Editing a minibinder against an Asp23/Gls24 family protein

The starting design is a 68-residue minibinder that pairs a short strand with a target strand and rests its third helix against a target helix and nearby loops. The target is an Asp23/Gls24 family envelope stress response protein from Streptomycetaceae. All structures and binding changes here are computed predictions, not measurements.

Target sequence: MNPMTGSPQERGTELAVARAVAAVPGVAYLSPRLTDRLRSRTAPGVTVRLHTAPDRWEVAIALAVRTGHQAARTAQQVREAVTEAVHSTYPQTLTTPVRVTVTVTAIV

Starting binder: QIPFDYKNPEERAALLKKFKKQGFNYKELKEAAKTGRPPLTVDEEGIEEQLFYLNIFQILYDEAQLSQ

A model of the two together, with the target as the first chain:
Amino acid sequence: MNPMTGSPQERGTELAVARAVAAVPGVAYLSPRLTDRLRSRTAPGVTVRLHTAPDRWEVAIALAVRTGHQAARTAQQVREAVTEAVHSTYPQTLTTPVRVTVTVTAIV
Amino acid sequence: QIPFDYKNPEERAALLKKFKKQGFNYKELKEAAKTGRPPLTVDEEGIEEQLFYLNIFQILYDEAQLSQ
């Protein structure tokens, strides 16, 4: 079980992603996930993995949407912001696909 | 993708009518909408359908709040 914490690349990307998601106007807050508690992550509601063979970023976001904002539009804006944050943090991975999963846990 | 104007009541009604005609599990989603906790995930697979469900959930949630 030795690689239970993310690599420096994965952790640095988690922080950049968390900031980008929080800046999206419809996002009320990031929602802690059960796996965050089990893994003691520092960016609750954000999980980043960089895979190889094939190369792929996987980013999972759990968030609450503010009432008065369209949840579907907010989710799409989050997906776009996440992809941009990943590629801006590690531009050498610009050709690496980013798979983004957004879970809306509440409308608040 | 084509914008959906959530503030337009005619567009909301049309979306609900489409949802009901497609035989989705309307009753379960309507009950979940009262809680404000959508069990909905948006990912690369089926993204159009997932966004459709999220729009429906939000419409039903807003309706439940108005009937308070």
């Amino acid at each position: 079980m030795n690689p239970m914490t993310g690599s420096p690349q994965e952790r640095g990307t988690e922080l950049a992603v968390a900031r980008a998601v929080a800046a999206v106007p419809g996002v009320a807050y990031l929602s802690p996930r059960l796996t965050d508690r089990l893994r003691s992550r520092t960016a609750p509601g954000v999980t980043v993995r960089l895979h190889t063979a094939p190369d792929r970023w996987e980013v999972a976001i759990a968030l609450a949407v503010r009432t008065g904002h369209q949840a579907a539009r907010t989710a799409q804006q989050v997906r776009e912001a996440v992809t941009e944050a990943v590629h801006s943090t590690y531009p050498q991975t610009l050709t690496t696909p980013v798979r983004v999963t957004v879970t809306v846990t509440a409308i608040v | 993708q084509i914008p959906f104007d959530y503030k337009n009541p005619e567009e909301r009604a049309a979306l609900l009518k489409k949802f009901k005609k497609q035989g989705f599990n309307y009753k379960e989603l309507k009950e979940a909408a009262k809680t404000g906790r959508p069990p909905l995930t948006v990912d690369e697979e089926g993204i159009e359908e997932q966004l459709f469900y999220l729009n429906i959930f939000q419409i039903l949630y807003d309706e439940a709040q108005l009937s308070q």

Binder residues 40 to 42 run along target V102 to V104, while the binder's I47, L51 and L54 face the target helix spanning A71 to R79. Every edit is made to the binder, and each variant is compared with the current lead, initially the starting design.

Q: Binder V42 forms a backbone hydrogen bond with target V102. How should V42L rank against the current lead?

A: Above it in predicted binding, so V42L is kept. Leucine retains the bond and adds packing against target V102, which may explain the gain despite a few contacts lost elsewhere.

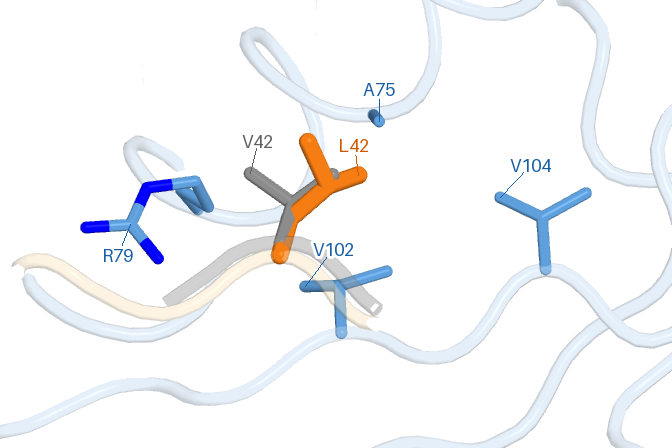
V42L beside target A75, R79, V102 and V104, with the old side chain gray, the new one orange and target residues blue. Throughout, dashed lines are the polar contacts of just the one model drawn; some don't hold up in repeat predictions, and the text doesn't count them.

Q: On the same binder strand, L40 bonds backbone to backbone with target V104. How does L40I look for binding?

A: Unremarkable, with predicted binding about unchanged, and the lead stays. The bond survives, as it needs no particular side chain, though binder L42 stops packing against target V102.

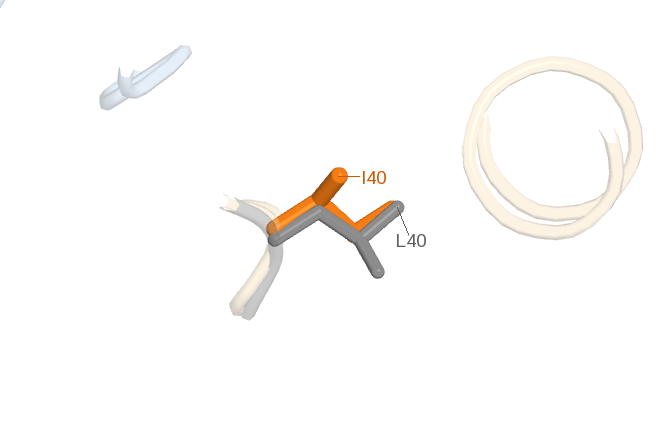
L40I, with no target residue near enough to draw.

Q: Binder strand residue P39 has no steady target contact, while L42 bonds to and packs against target V102. Is binding gained or reduced with P39N plus L42I?

A: Gained, by a large predicted margin, and both edits enter the current lead. N39 adds a backbone hydrogen bond with target V104, I42 keeps its own, and binder L54 regains contact with target V104. Replacing proline frees a backbone NH and may improve strand pairing, but neither edit can be credited alone.

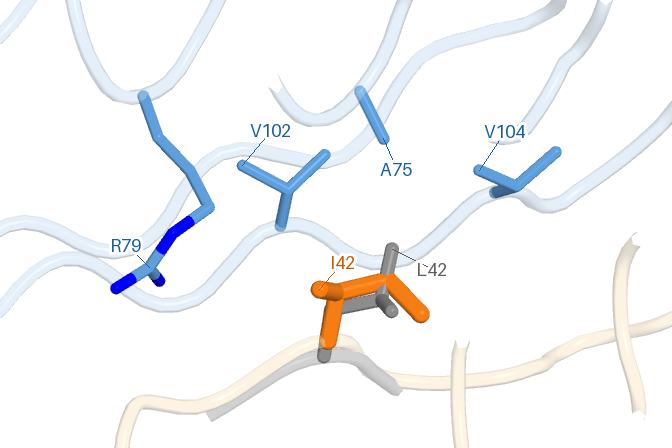
L42I among target A75, R79, V102 and V104.

Q: Binder L40 pairs with target V104, and I47, in the third helix, leans on target R79. With L40I and I47E, does the variant hold on as well as before?

A: Yes, about as well in the model, and neither edit is kept. I40 preserves the pairing and E47 forms a salt bridge with target R79. Binder E45 replaces D43 as the partner of target R99, so contacts seem mostly to be traded.

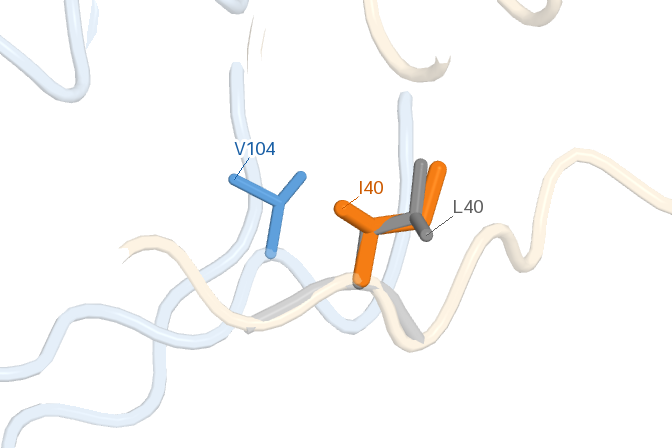
L40I beside target V104.

Q: Binder N39 and I42 bond with the backbones of target V104 and V102. True or false: N39E with I42V strengthens binding.

A: False; predicted binding is essentially unchanged, and the lead stands. Both bonds persist, and E39 adds a salt bridge with target R33 and packing against target T105. These extra contacts bring no clear net benefit.

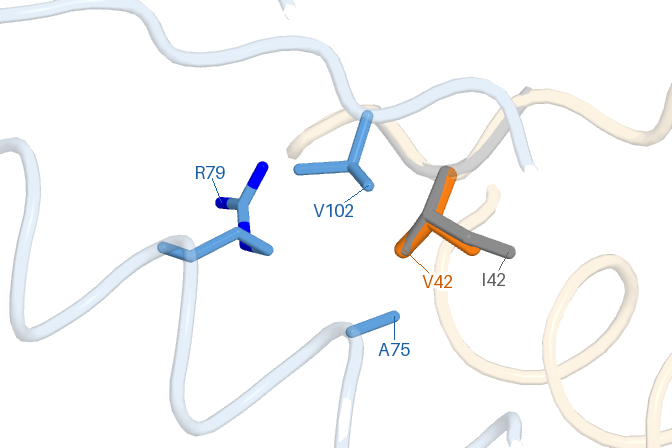
I42V near target A75, R79 and V102.

Q: Binder G36, in the loop before the strand, makes a backbone hydrogen bond with target I107. Does binding go down after G36V?

A: Yes, predicted binding falls sharply, and the edit is dropped. The variant cannot be placed reliably on the target, so its contacts are unknown. Glycine may allow a loop shape that branched valine cannot easily adopt.

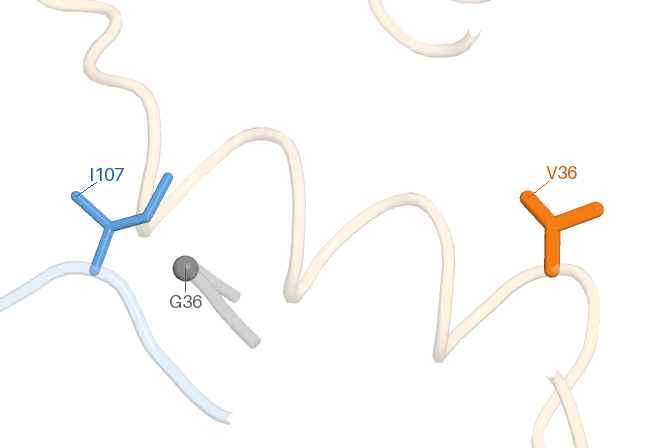
G36V near target I107, with the variant laid onto the earlier design's pose.

Q: On the binder helix, I47 touches target R79, and L54 nestles against target A71, A72 and V104. Where should I47W with L54T rank?

A: Far below the current lead in predicted binding. W47 still meets target R79, but T54 misses target V104, and binder Q58 loses its packing with target I107. New contacts from binder E44 do not compensate. Small, polar threonine may underfill a nonpolar patch, though tryptophan's bulk could also be responsible.

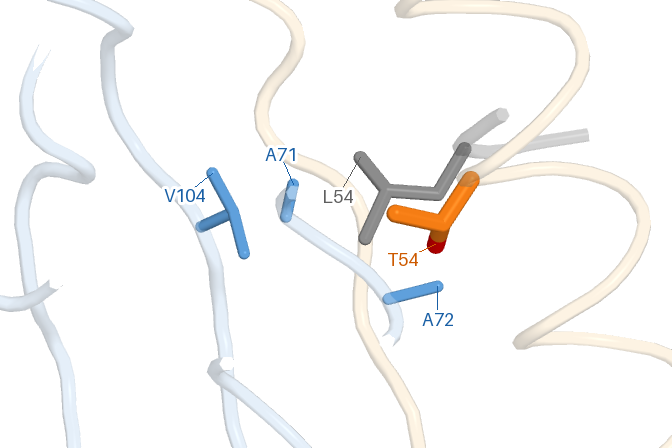
L54T facing target A71, A72 and V104.

Q: Binder I42 pairs through its backbone with target V102. How does I42T look for binding?

A: Poor; modelled binding deteriorates greatly, so isoleucine stays. T42 keeps the pairing and even adds hydrogen bonds with target R79 and V102. Threonine is branched like isoleucine but smaller and polar, suggesting that nonpolar character matters more here than extra bonds.

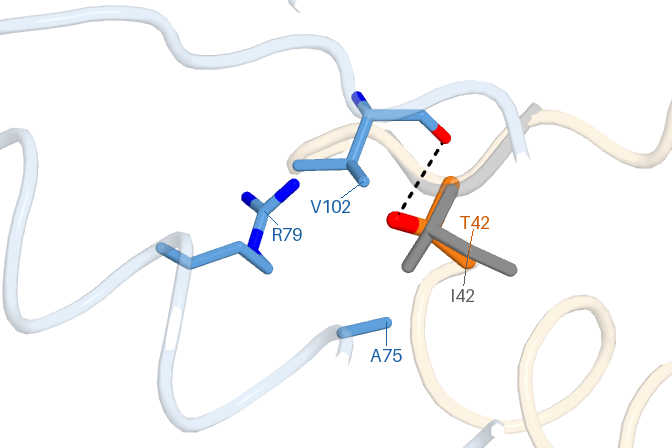
I42T beside target A75, R79 and V102.

Q: Binder Q65, late in the third helix, has no lasting contact with the target. Is binding gained or reduced with Q65R?

A: Neither; it is predicted to stay about level, and the edit is left out. Arginine only grazes target T67, probably too lightly to matter.

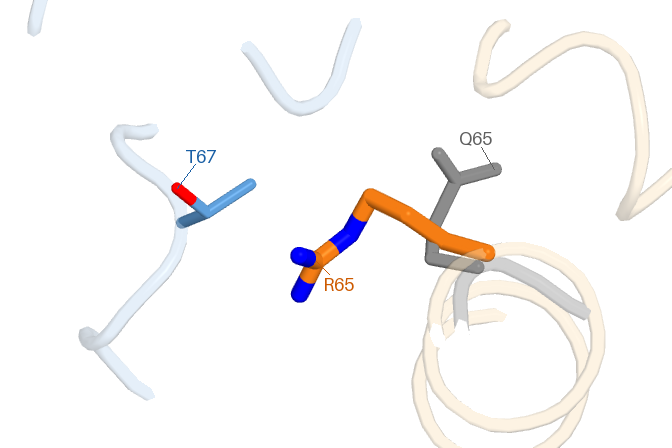
Q65R near target T67.

Q: Binder L40, now accompanied by N39 and I42, still pairs with target V104. With L40I alone, does the variant hold on as well?

A: Yes, about as well by prediction, and the lead is unchanged. The backbone bond remains, and the position seems indifferent to which of these similar side chains it carries.

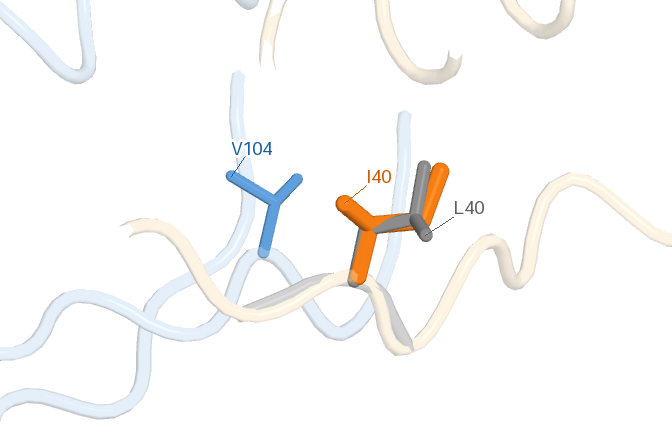
L40I next to target V104.

Q: Binder I2, in the opening loop, makes no consistent target contact. True or false: I2L strengthens binding.

A: False; computed binding hardly moves, and the edit is not kept. L2 settles against target A72 and R73, but contact from a possibly mobile chain end may be worth little.

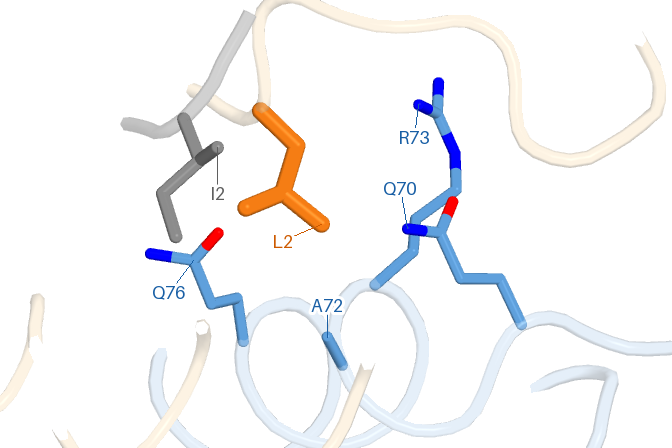
I2L near target Q70, A72, R73 and Q76.

Q: Binder L40 pairs with target V104, and D43, just past the strand, forms a salt bridge with target R99. Does binding go down after L40Y and D43P?

A: Yes, steeply in the prediction, and both are discarded. Y40 keeps its backbone bond, but P43 loses the bridge and only brushes target R79, V100 and T101, while binder E44 gains contacts. Proline may distort the strand's exit, or tyrosine may fit badly; this pair cannot separate the two.

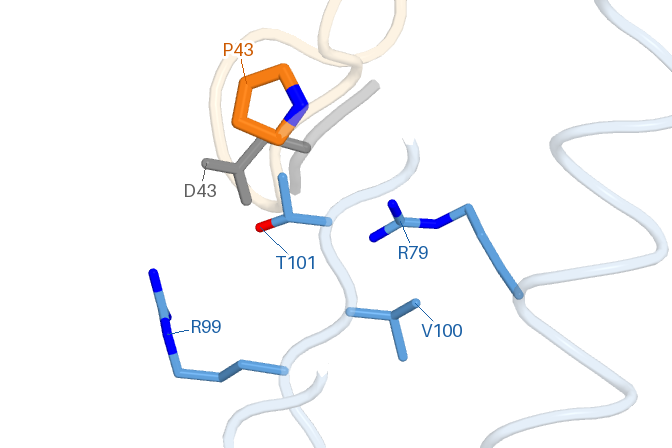
D43P beside target R79, R99, V100 and T101.

Q: Binder I42 pairs with target V102, and I47 rests on target R79. How should I42L with I47H rank?

A: Far below the current lead in expected binding. L42 keeps the pairing, but H47 has no stable target contact, and binder L51 loses target Q76. A loosened helix is plausible, since leucine at 42 helped earlier. That comparison was against valine, however, so I42L may share the blame.

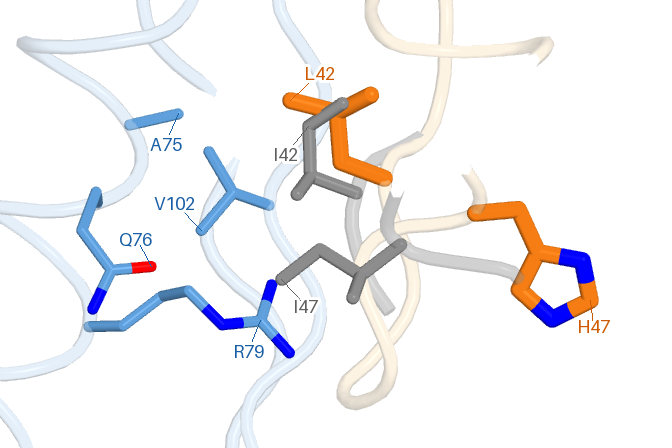
I42L and I47H with target A75, Q76, R79 and V102.

Q: Binder I47 lies against target R79. How does I47E look on its own?

A: Unremarkable, with predicted binding about the same, so I47 stays. Negative glutamate forms a salt bridge with the positive target R79, while binder D43 loses its bridge to target R99. The changes may cancel.

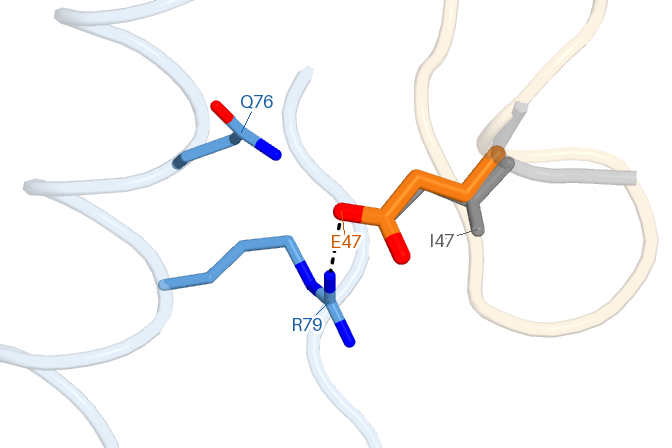
I47E beside target Q76 and R79.

Q: Binder helix residue L54 covers target A71, A72 and V104. Is binding gained or reduced with L54M?

A: Reduced, the model predicts, and leucine is retained. Methionine touches the same residues, so the contacts do not explain the loss. Its flexible, unbranched chain may fit less snugly.

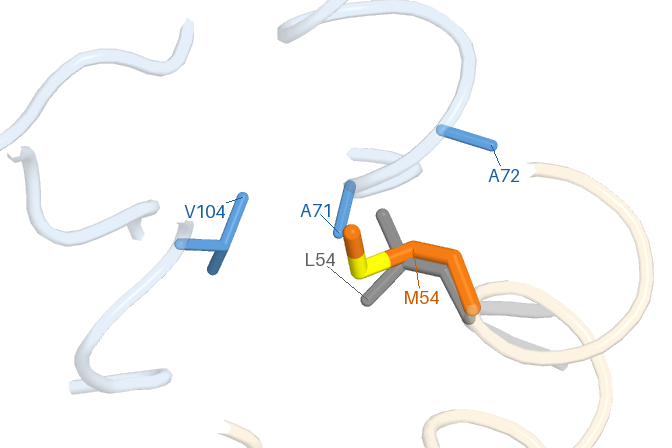
L54M facing target A71, A72 and V104.

Q: Binder L40 and I42 pair with target V104 and V102. With L40V and I42V, does the variant still hold on as well?

A: Yes, about as well in the model, leaving the lead in place. Both backbone bonds remain. Valine is nonpolar and suits strands, which probably makes its smaller size tolerable.

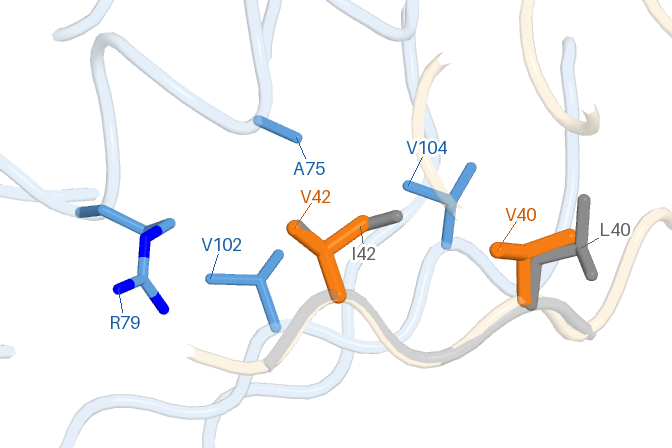
I42V and L40V with target A75, R79, V102 and V104.

Q: In the binder's loops, F4 lightly touches target Q70 and R73, and E44 skims target R56, R79 and V98 to V100. True or false: F4L with E44W strengthens binding.

A: False; predicted binding weakens, and neither is kept. L4 has no steady contact, and W44 only grazes target R79, V100 and T101. Binder Q1 and P3 gain contacts, but D43 loses its bridge to target R99 and N55 its hydrogen bond to target Q70. Those losses may contribute, and either edit could cause them.

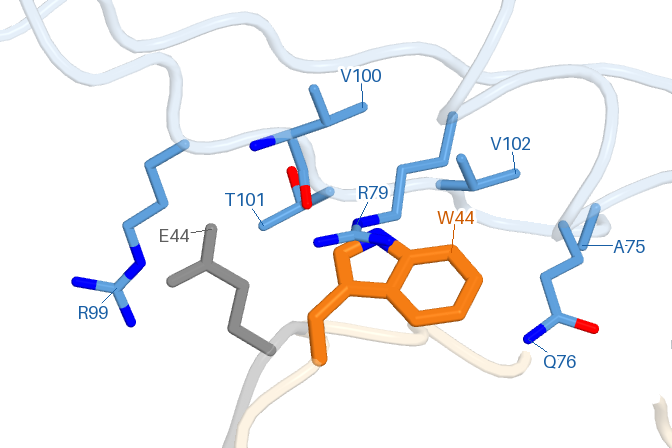
E44W near target R79, R99, V100 and T101.

The best design overall carries P39N and V42I relative to the start, the latter reached by way of leucine. It is predicted to bind far better than the starting design, with a confidently modelled interface.

Final binder: QIPFDYKNPEERAALLKKFKKQGFNYKELKEAAKTGRPNLTIDEEGIEEQLFYLNIFQILYDEAQLSQ

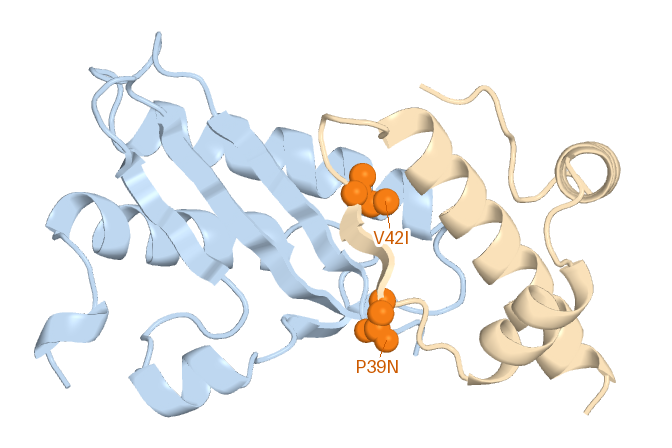
The final complex, with the target pale blue, the binder pale orange and side chains that differ from the start as orange spheres.

For this target, the predictions favor a binder strand that pairs with target V102 to V104, preceded by glycine at binder position 36. Asparagine or glutamate at 39 appears in the highest-ranked variants, and 40 accepts leucine, isoleucine or valine. Position 42 wants a nonpolar side chain: isoleucine serves well, as does valine in the pairs tried.

On the binder helix, the predictions favor leucine at 54 against target A71, A72 and V104, and isoleucine or glutamate at 47 against target R79. Binder N55, F57, Q58 and Y61 also meet the target loops around Q70 and I107, though no edit tests them.

The predictions argue against G36V, I42T and L54M individually, and against the pairs I47W with L54T, L40Y with D43P, I42L with I47H, and F4L with E44W. Overall, they appear to reward backbone pairing and close nonpolar fit more than added salt bridges or contacts at the binder's ends.